# Editing a minibinder against a Coprobacillus cateniformis PTS EIIA protein

A phenylalanine on a short helix near the target's N terminus rests against three side chains of the starting design, a 90-residue helical minibinder. The target is the PTS EIIA type-1 domain-containing protein of Coprobacillus cateniformis.

Target sequence: MMLNLFKSKKYIGLHAPVNGDIIALKDLLDTKKIGDGIAFRFDGNLIYSPCHAFVSMLSKNNHAIKLTMENGIEILIEVGLDAEKLSGTGIDVFVKVGQNVKAGDPLLQIDRQFFVSQGVELIIPMIVMKSQNYQLKIKMSGQASVLGEYVVIFK

Starting binder: MKPTLEELEAKGRAIIAEFRQLQREAGLGGSSADPEIAADVLEQNYEDIPEFLKVHIGSEELVARLEDIYTRYMAAKKAFDEAEAELKAQ

Structure prediction before any mutation:
Amino acid sequence: MMLNLFKSKKYIGLHAPVNGDIIALKDLLDTKKIGDGIAFRFDGNLIYSPCHAFVSMLSKNNHAIKLTMENGIEILIEVGLDAEKLSGTGIDVFVKVGQNVKAGDPLLQIDRQFFVSQGVELIIPMIVMKSQNYQLKIKMSGQASVLGEYVVIFK
Amino acid sequence: MKPTLEELEAKGRAIIAEFRQLQREAGLGGSSADPEIAADVLEQNYEDIPEFLKVHIGSEELVARLEDIYTRYMAAKKAFDEAEAELKAQ
């Protein structure tokens, strides 16, 4: 038996911002994001913080939120593909710029029926904007959950 | 008689299996997690997981189970660290 459970290193990681299915970011035809990231399809209406961080930016139309971790890692979460066209309708925000958040805190709520009515796909990109020279291990498929297994590990 | 490092490791892995089962019941994770990663998730997020379960999922039972799991896990870890330190001092 290996004796490594209690001696494992501390991980720096991101949980999923939703409970849902993982979509590889590079498989999104409408959003060709150069850089590291992951996306999710979900059937809920709440988006949660993937980590301990502070809210460093909230887009004008509330469709994108940036979180900055204590070590300077920056994470961008987008609510739907091409949701900027909704001009903030159908999105309720629970946080403000400068607020500290914990993993699992609610960030945004969407009106699913409105999003569908406007043709906005309910896919949630999560993009690492600044990795602070860490190497990323990104889960490429399967299911993910809020406060579940990390979907991104910074090495 | 003091437990061996192997016995404490096995105890810890059993407790982590309980945590992974709690995660599945709460809808918080898949079945493929490395036990060492699951242990890290437990250690780093114990304050956040109970609040999430209580407020957002509404399950006092899962909160109580998580608190028991965390307490027993940290005790086993402490016992392992102490036993390891004692062996290295010999």

All structures, and every gain, loss or retention of binding, are computed rather than measured. Each trial edits the parent sequence, the best design so far. Residues belong to the binder unless marked as the target's.

## Trial 1: aspartate in place of Glu9, phenylalanine in place of Asp81

Glu9, in helix 1, touches target Met1, Met2, Leu3 and Leu5 and hydrogen-bonds to the target backbone at Asn4 and Leu5. Asp81, in helix 3, has no stable contact.

The predicted effect is positive, and both edits are carried forward. Asp9 keeps the backbone bonds, while Phe81 meets target Phe6 and Lys7. Added aromatic packing may explain the gain, though neither edit is tested alone.

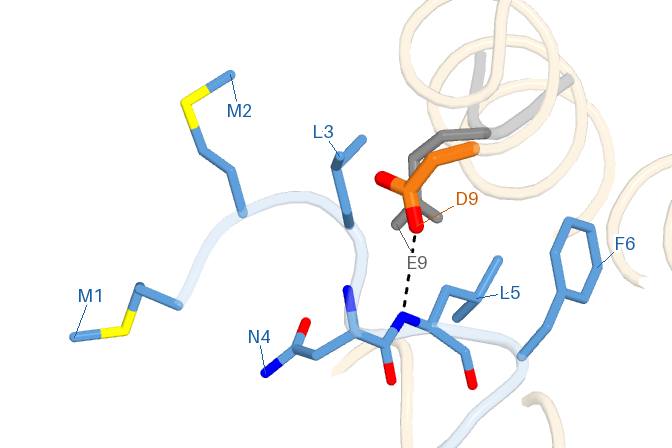
Aspartate (new, orange) in place of Glu9 (old, gray), with target Met1 through Phe6 (blue). Dashes in these pictures mark polar contacts in a single prediction; the description keeps to bonds found in a majority of the models.

## Trial 2: glycine, glutamate, lysine and tyrosine in place of Asp9, Arg13, Ile16 and Phe81

Asp9 and Arg13 engage target Asn4 and Leu5, Ile16 grazes that leucine, and Phe81 lies against target Phe6 and Lys7. The variant scores far below the parent sequence. No reliable binding arrangement emerges, so contacts cannot explain the drop.

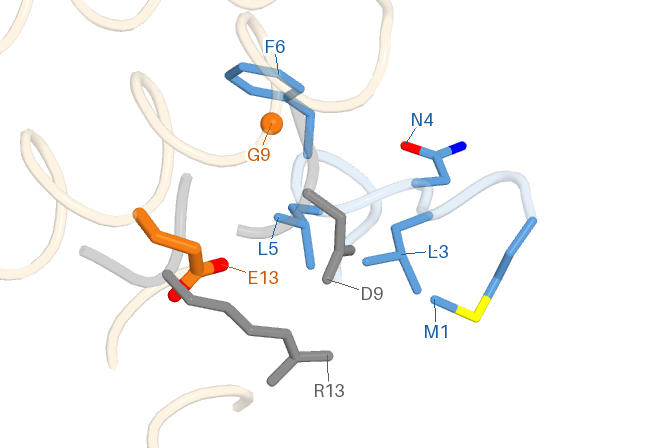
Glycine and glutamate in place of Asp9 and Arg13, near target Asn4 and Leu5.

## Trial 3: glutamate, leucine, leucine and valine in place of Leu8, Ser31, Phe52 and Ala76

Phe52, in helix 2, sits among target Tyr48, Gly104, Val146 and Leu147. Leu8 and Ala76 skim target Phe6, and Ser31's backbone bonds to target Glu149.

This is a far poorer predicted binder. Leu52 reaches only target Tyr48, and Val76 presses on target Phe6. Lost packing at the first site and crowding at the second are both plausible.

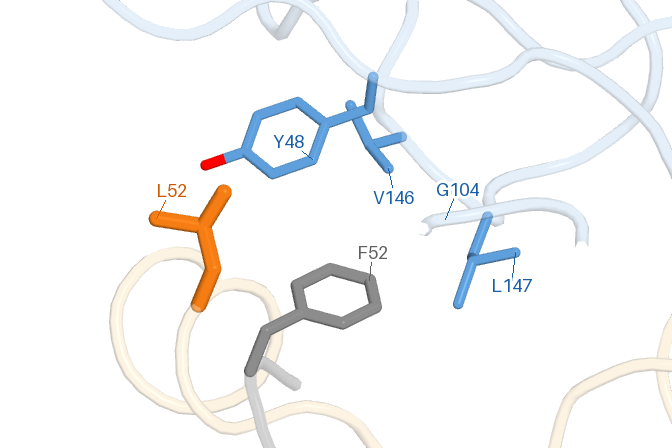
Leucine in place of Phe52, with target Tyr48, Gly104, Val146 and Leu147.

## Trial 4: leucines in place of Val63 and Ala83

Neither helix 3 residue consistently touches the target. The predicted effect is about neutral, and the parent sequence stands. The leucines find no partner either, probably explaining the tolerance.

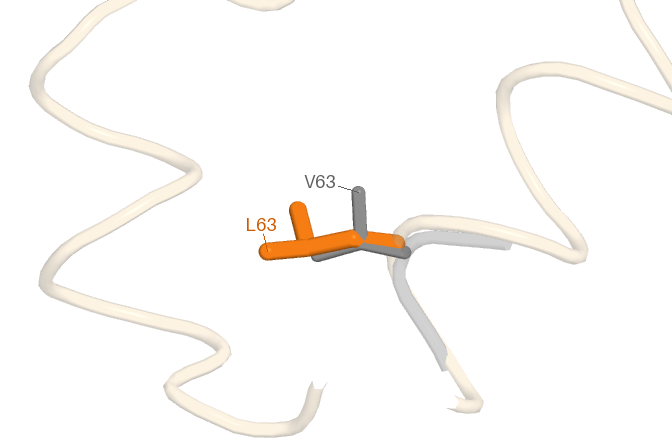
Leucine in place of Val63, with no target residue nearby.

## Trial 5: lysine in place of Glu6, arginine in place of Lys77

Glu6 contacts target Leu3, and Lys77 target Phe6. The pair scores below the parent sequence. Both contacts survive, leaving the cause unclear.

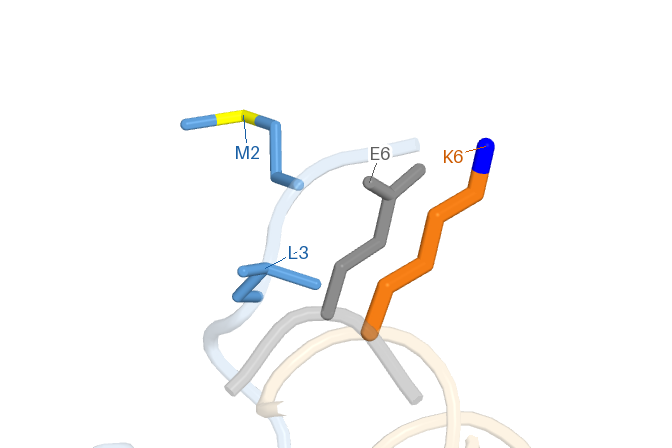
Lysine in place of Glu6, beside target Met2 and Leu3.

## Trial 6: isoleucine, isoleucine, leucine and lysine in place of Leu5, Arg20, Phe52 and Tyr73

Leu5 grazes target Leu3, Arg20 has no lasting contact, Phe52 occupies the target's Tyr48 patch, and Tyr73 flanks target Phe6.

The predicted effect is negative. Leu52 shifts to target Leu46 and Pro106, while Lys73 still touches target Phe6. Losing either aromatic ring could contribute.

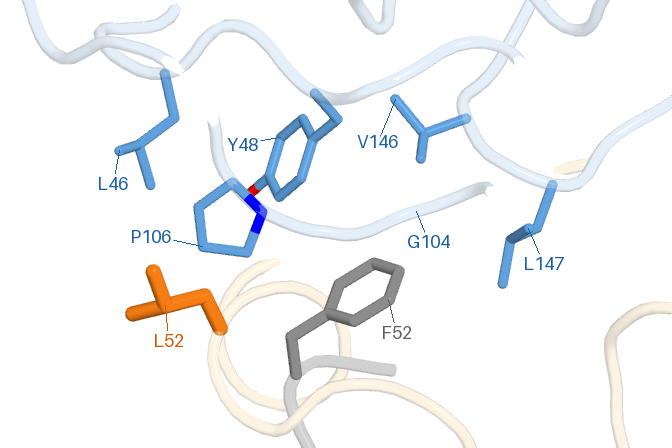
Leucine in place of Phe52, with target Leu46, Tyr48 and Pro106.

## Trial 7: tyrosine, glutamine, asparagine and tryptophan in place of Arg20, Gly30, Ser32 and Gln44

Gln44, in helix 2, touches target Lys10 and hydrogen-bonds to the target's Tyr11 backbone and Tyr150. In the loop, Ser32 bonds to target Glu149, which Gly30 grazes. Arg20 is unengaged.

The design scores far below the parent sequence. Trp44 retains the packing but neither hydrogen bond, and Asn32 bonds only through its backbone. These polar losses probably contribute.

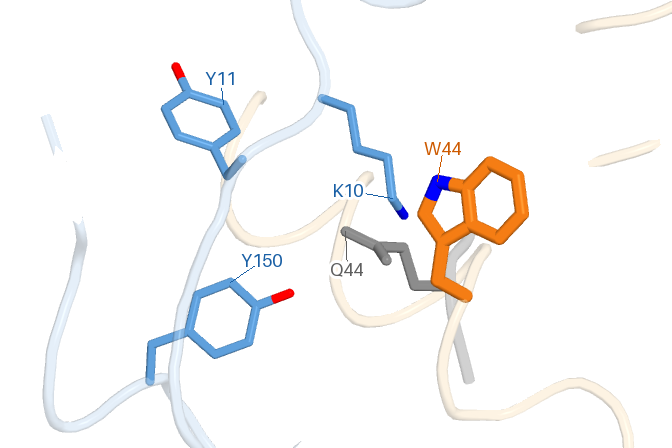
Tryptophan in place of Gln44, with target Lys10, Tyr11 and Tyr150.

## Trial 8: arginine, aspartate, alanine and serine in place of Gly12, Leu28, Ser31 and Glu36

Gly12 skims target Leu5 and Phe6, and Glu36 engages target Asn4, Leu5 and Ser8. The Leu28 and Ser31 backbones bond to target Ser145 and Glu149, respectively.

The predicted effect is strongly negative. The modelled complex is too uncertain to show why.

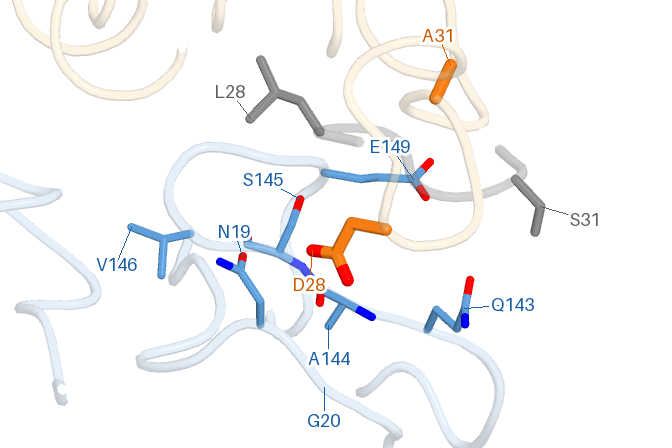
Aspartate and alanine in place of Leu28 and Ser31, overlaid on the parent's pose near target Ser145 and Glu149.

## Trial 9: lysine, proline, glutamate and proline in place of Arg13, Gly30, Ile37 and Val41

Ile37 covers target Tyr11, Tyr150 and Ile153, and Val41 target His15 and Tyr150. Arg13 bonds to target Asn4, and Gly30 grazes target Glu149.

A much poorer predicted binder results. Its position shifts, and Pro41 loses contact, although Glu37 gains salt bridges to target Lys137 and Lys155. Proline, lacking a backbone NH, may distort helix 2.

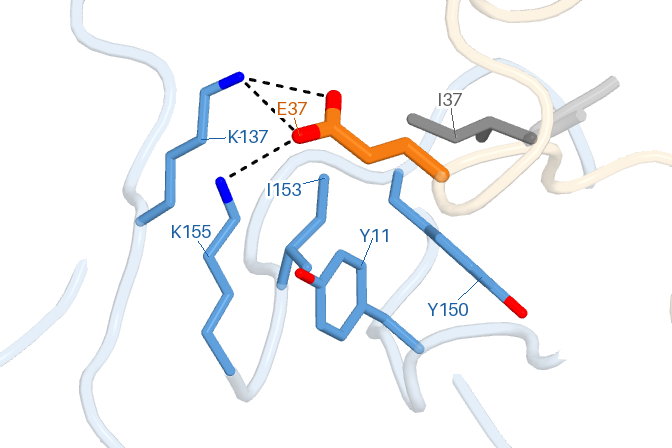
Glutamate in place of Ile37, with target Tyr11, Lys137 and Lys155.

## Trial 10: glutamine, isoleucine, tryptophan and lysine in place of Leu8, Arg20, Leu28 and Phe81

Phe81 covers target Lys7 and Phe6, which Leu8 skims. Leu28's backbone bonds to target Ser145, and Arg20 is unengaged.

The combination scores far below the parent sequence. Trp28 trades the backbone bond for packing, and Lys81 only brushes target Phe6. Either loss might matter.

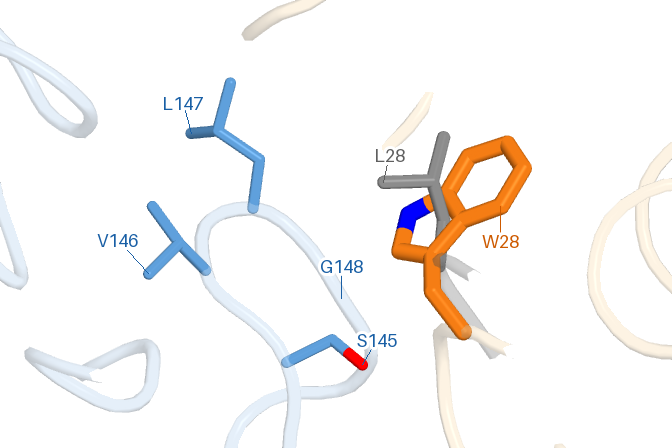
Tryptophan in place of Leu28, beside target Ser145 through Gly148.

## Trial 11: leucine, threonine, isoleucine and glutamine in place of Gly12, Gly27, Gln44 and Glu84

Gly12 lies near target Leu5 and Phe6, and Gly27 near target Ser145. Gln44 bonds to target Tyr11 and Tyr150, and Glu84 forms a salt bridge with target Lys7.

The predicted effect is sharply negative. Without a dependable model of the complex, lost polar bonds and crowding at the glycines remain guesses.

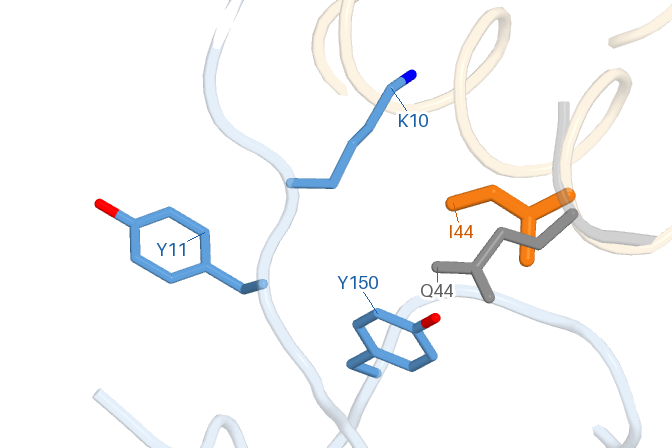
Isoleucine in place of Gln44, with target Lys10, Tyr11 and Tyr150.

## Trial 12: asparagine in place of Arg13, leucine in place of Ala76

Arg13 bonds to target Asn4 and touches target Leu5, while Ala76 skims target Phe6.

The pair scores far below the parent sequence. Asn13 nearly disengages, and Leu76 presses on target Phe6. As in trial 3, enlarging position 76 may crowd that ring.

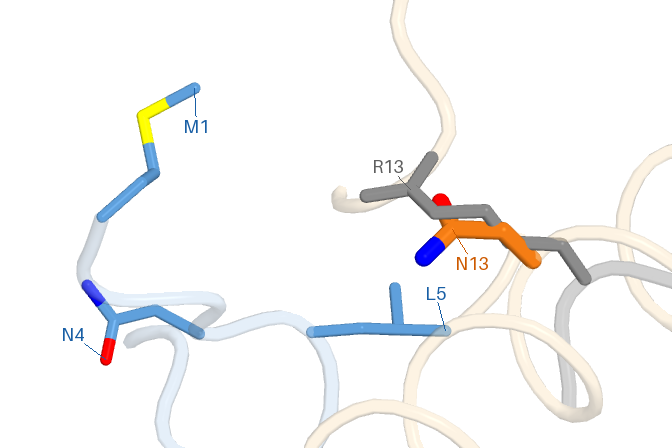
Asparagine in place of Arg13, near target Asn4 and Leu5.

## Trial 13: leucine in place of Phe80

Phe80, in helix 3, spans target Phe6 and Lys7. This single edit yields a far poorer predicted binder. Leu80 keeps only the first contact, and Glu6 and Asp9 let go of target Leu3. The broad ring probably seats the target's N-terminal segment in a way leucine cannot.

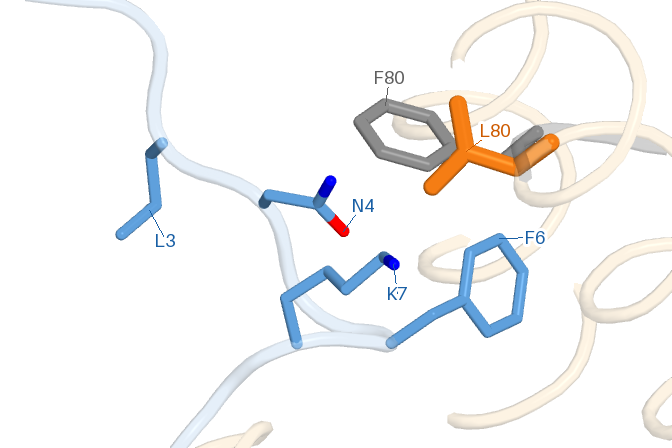
Leucine in place of Phe80, with target Leu3, Phe6 and Lys7.

## Trial 14: serine in place of Gly29, asparagine in place of Gln44

Gly29 grazes target Ser145, and Gln44 engages target Lys10, Tyr11 and Tyr150.

The predicted effect is negative. Ser29 adds hydrogen bonds to target Ser145 and Glu149, but Asn44 retains only target Tyr150. Its shorter side chain apparently cannot reach the target's Tyr11 backbone.

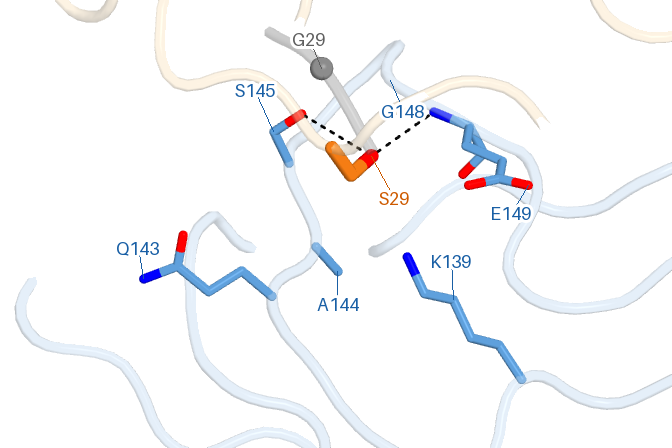
Serine in place of Gly29, with target Ala144, Ser145 and Glu149.

## Trial 15: lysine in place of Pro50

Pro50, in helix 2, rests on target Leu147. The variant scores above the parent sequence and replaces it. Lys50 has no stable contact, but Asp48 gains a hydrogen bond to target His52, and Asn45 settles against target His15. Removing proline may let the helix present these neighbours better.

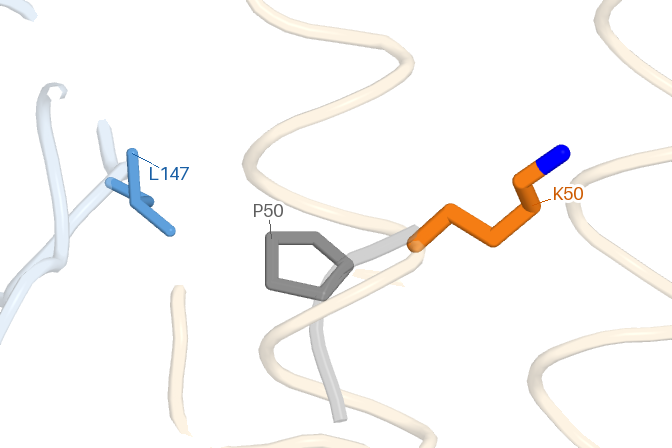
Lysine in place of Pro50, beside target Leu147.

## Trial 16: isoleucine in place of Arg13

Arg13 still bonds to target Asn4 and touches target Leu5. The variant scores about level with the parent sequence and is not kept. Ile13 preserves only the packing, suggesting that the hydrogen bond is dispensable.

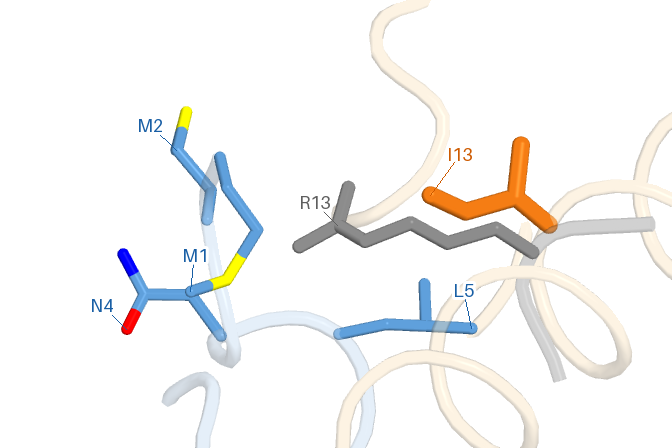
Isoleucine in place of Arg13, near target Asn4 and Leu5.

## Trial 17: phenylalanine in place of Gln44

Gln44 hydrogen-bonds to the target's Tyr11 backbone. Here the predicted effect is negative. Phe44 leans on target Lys10, which apparently cannot compensate for losing the amide's bond.

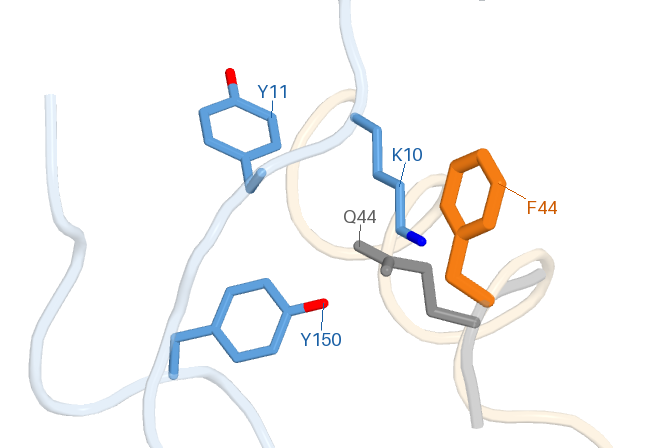
Phenylalanine in place of Gln44, with target Lys10, Tyr11 and Tyr150.

## Trial 18: asparagine, tyrosine, glycine and histidine in place of Arg13, Ser32, Ile37 and Phe52

Arg13 engages target Asn4 and Leu5, and Ser32 grazes target Glu149. Ile37 covers target Tyr11 and Tyr150, and Phe52 target Tyr48, Val146 and Leu147.

The result is a better predicted binder, and all four edits are kept. Tyr32 lies on target Gly148 and Glu149. Binder His52 retains target Tyr48 and Leu147 and hydrogen-bonds to the target's Gly104 backbone. These gains may outweigh the contacts lost at Asn13 and Gly37, but no edit can be credited alone.

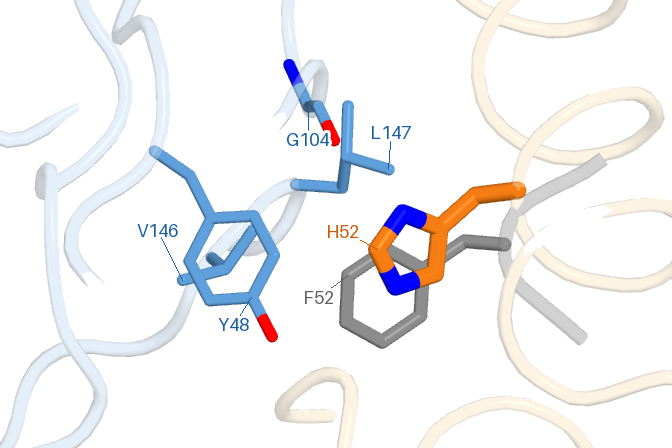
Histidine in place of Phe52, with target Tyr48, Gly104 and Leu147.

## The final design and the target's preferences

Trial 18 gives the best design, a far better predicted binder than the start, combining the edits of trials 1, 15 and 18.

Final binder: MKPTLEELDAKGNAIIAEFRQLQREAGLGGSYADPEGAADVLEQNYEDIKEHLKVHIGSEELVARLEDIYTRYMAAKKAFFEAEAELKAQ

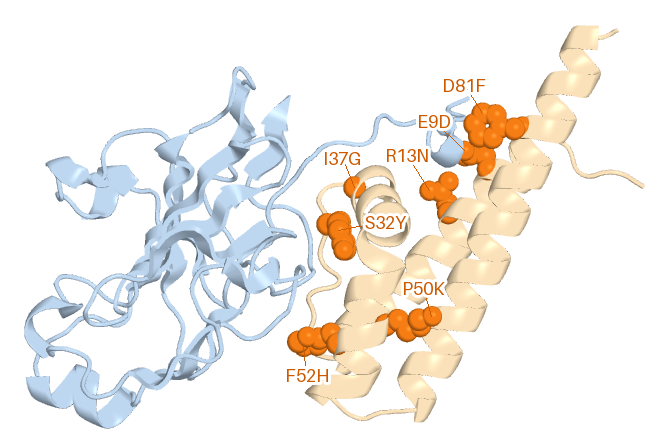
The final complex, with the target pale blue, the binder pale orange and side chains that differ from the start as orange spheres.

The predictions favor aromatic packing around target Phe6 and Lys7, most clearly from Phe80 and probably from Phe81 and Tyr73, with a small residue at position 76. Along helix 2, they favor glutamine at 44, whose amide reaches the target's Tyr11 backbone, and a flat ring at 52 against target Tyr48. Aspartate at 9 and tyrosine at 32 accompany predicted gains, while position 13 tolerates some variety.

The computed results argue against shrinking Phe80, replacing Gln44 or having proline in helix 2. Less certainly, because those edits never come alone, they also disfavor leucine at 52 and extra bulk at 12 or 76.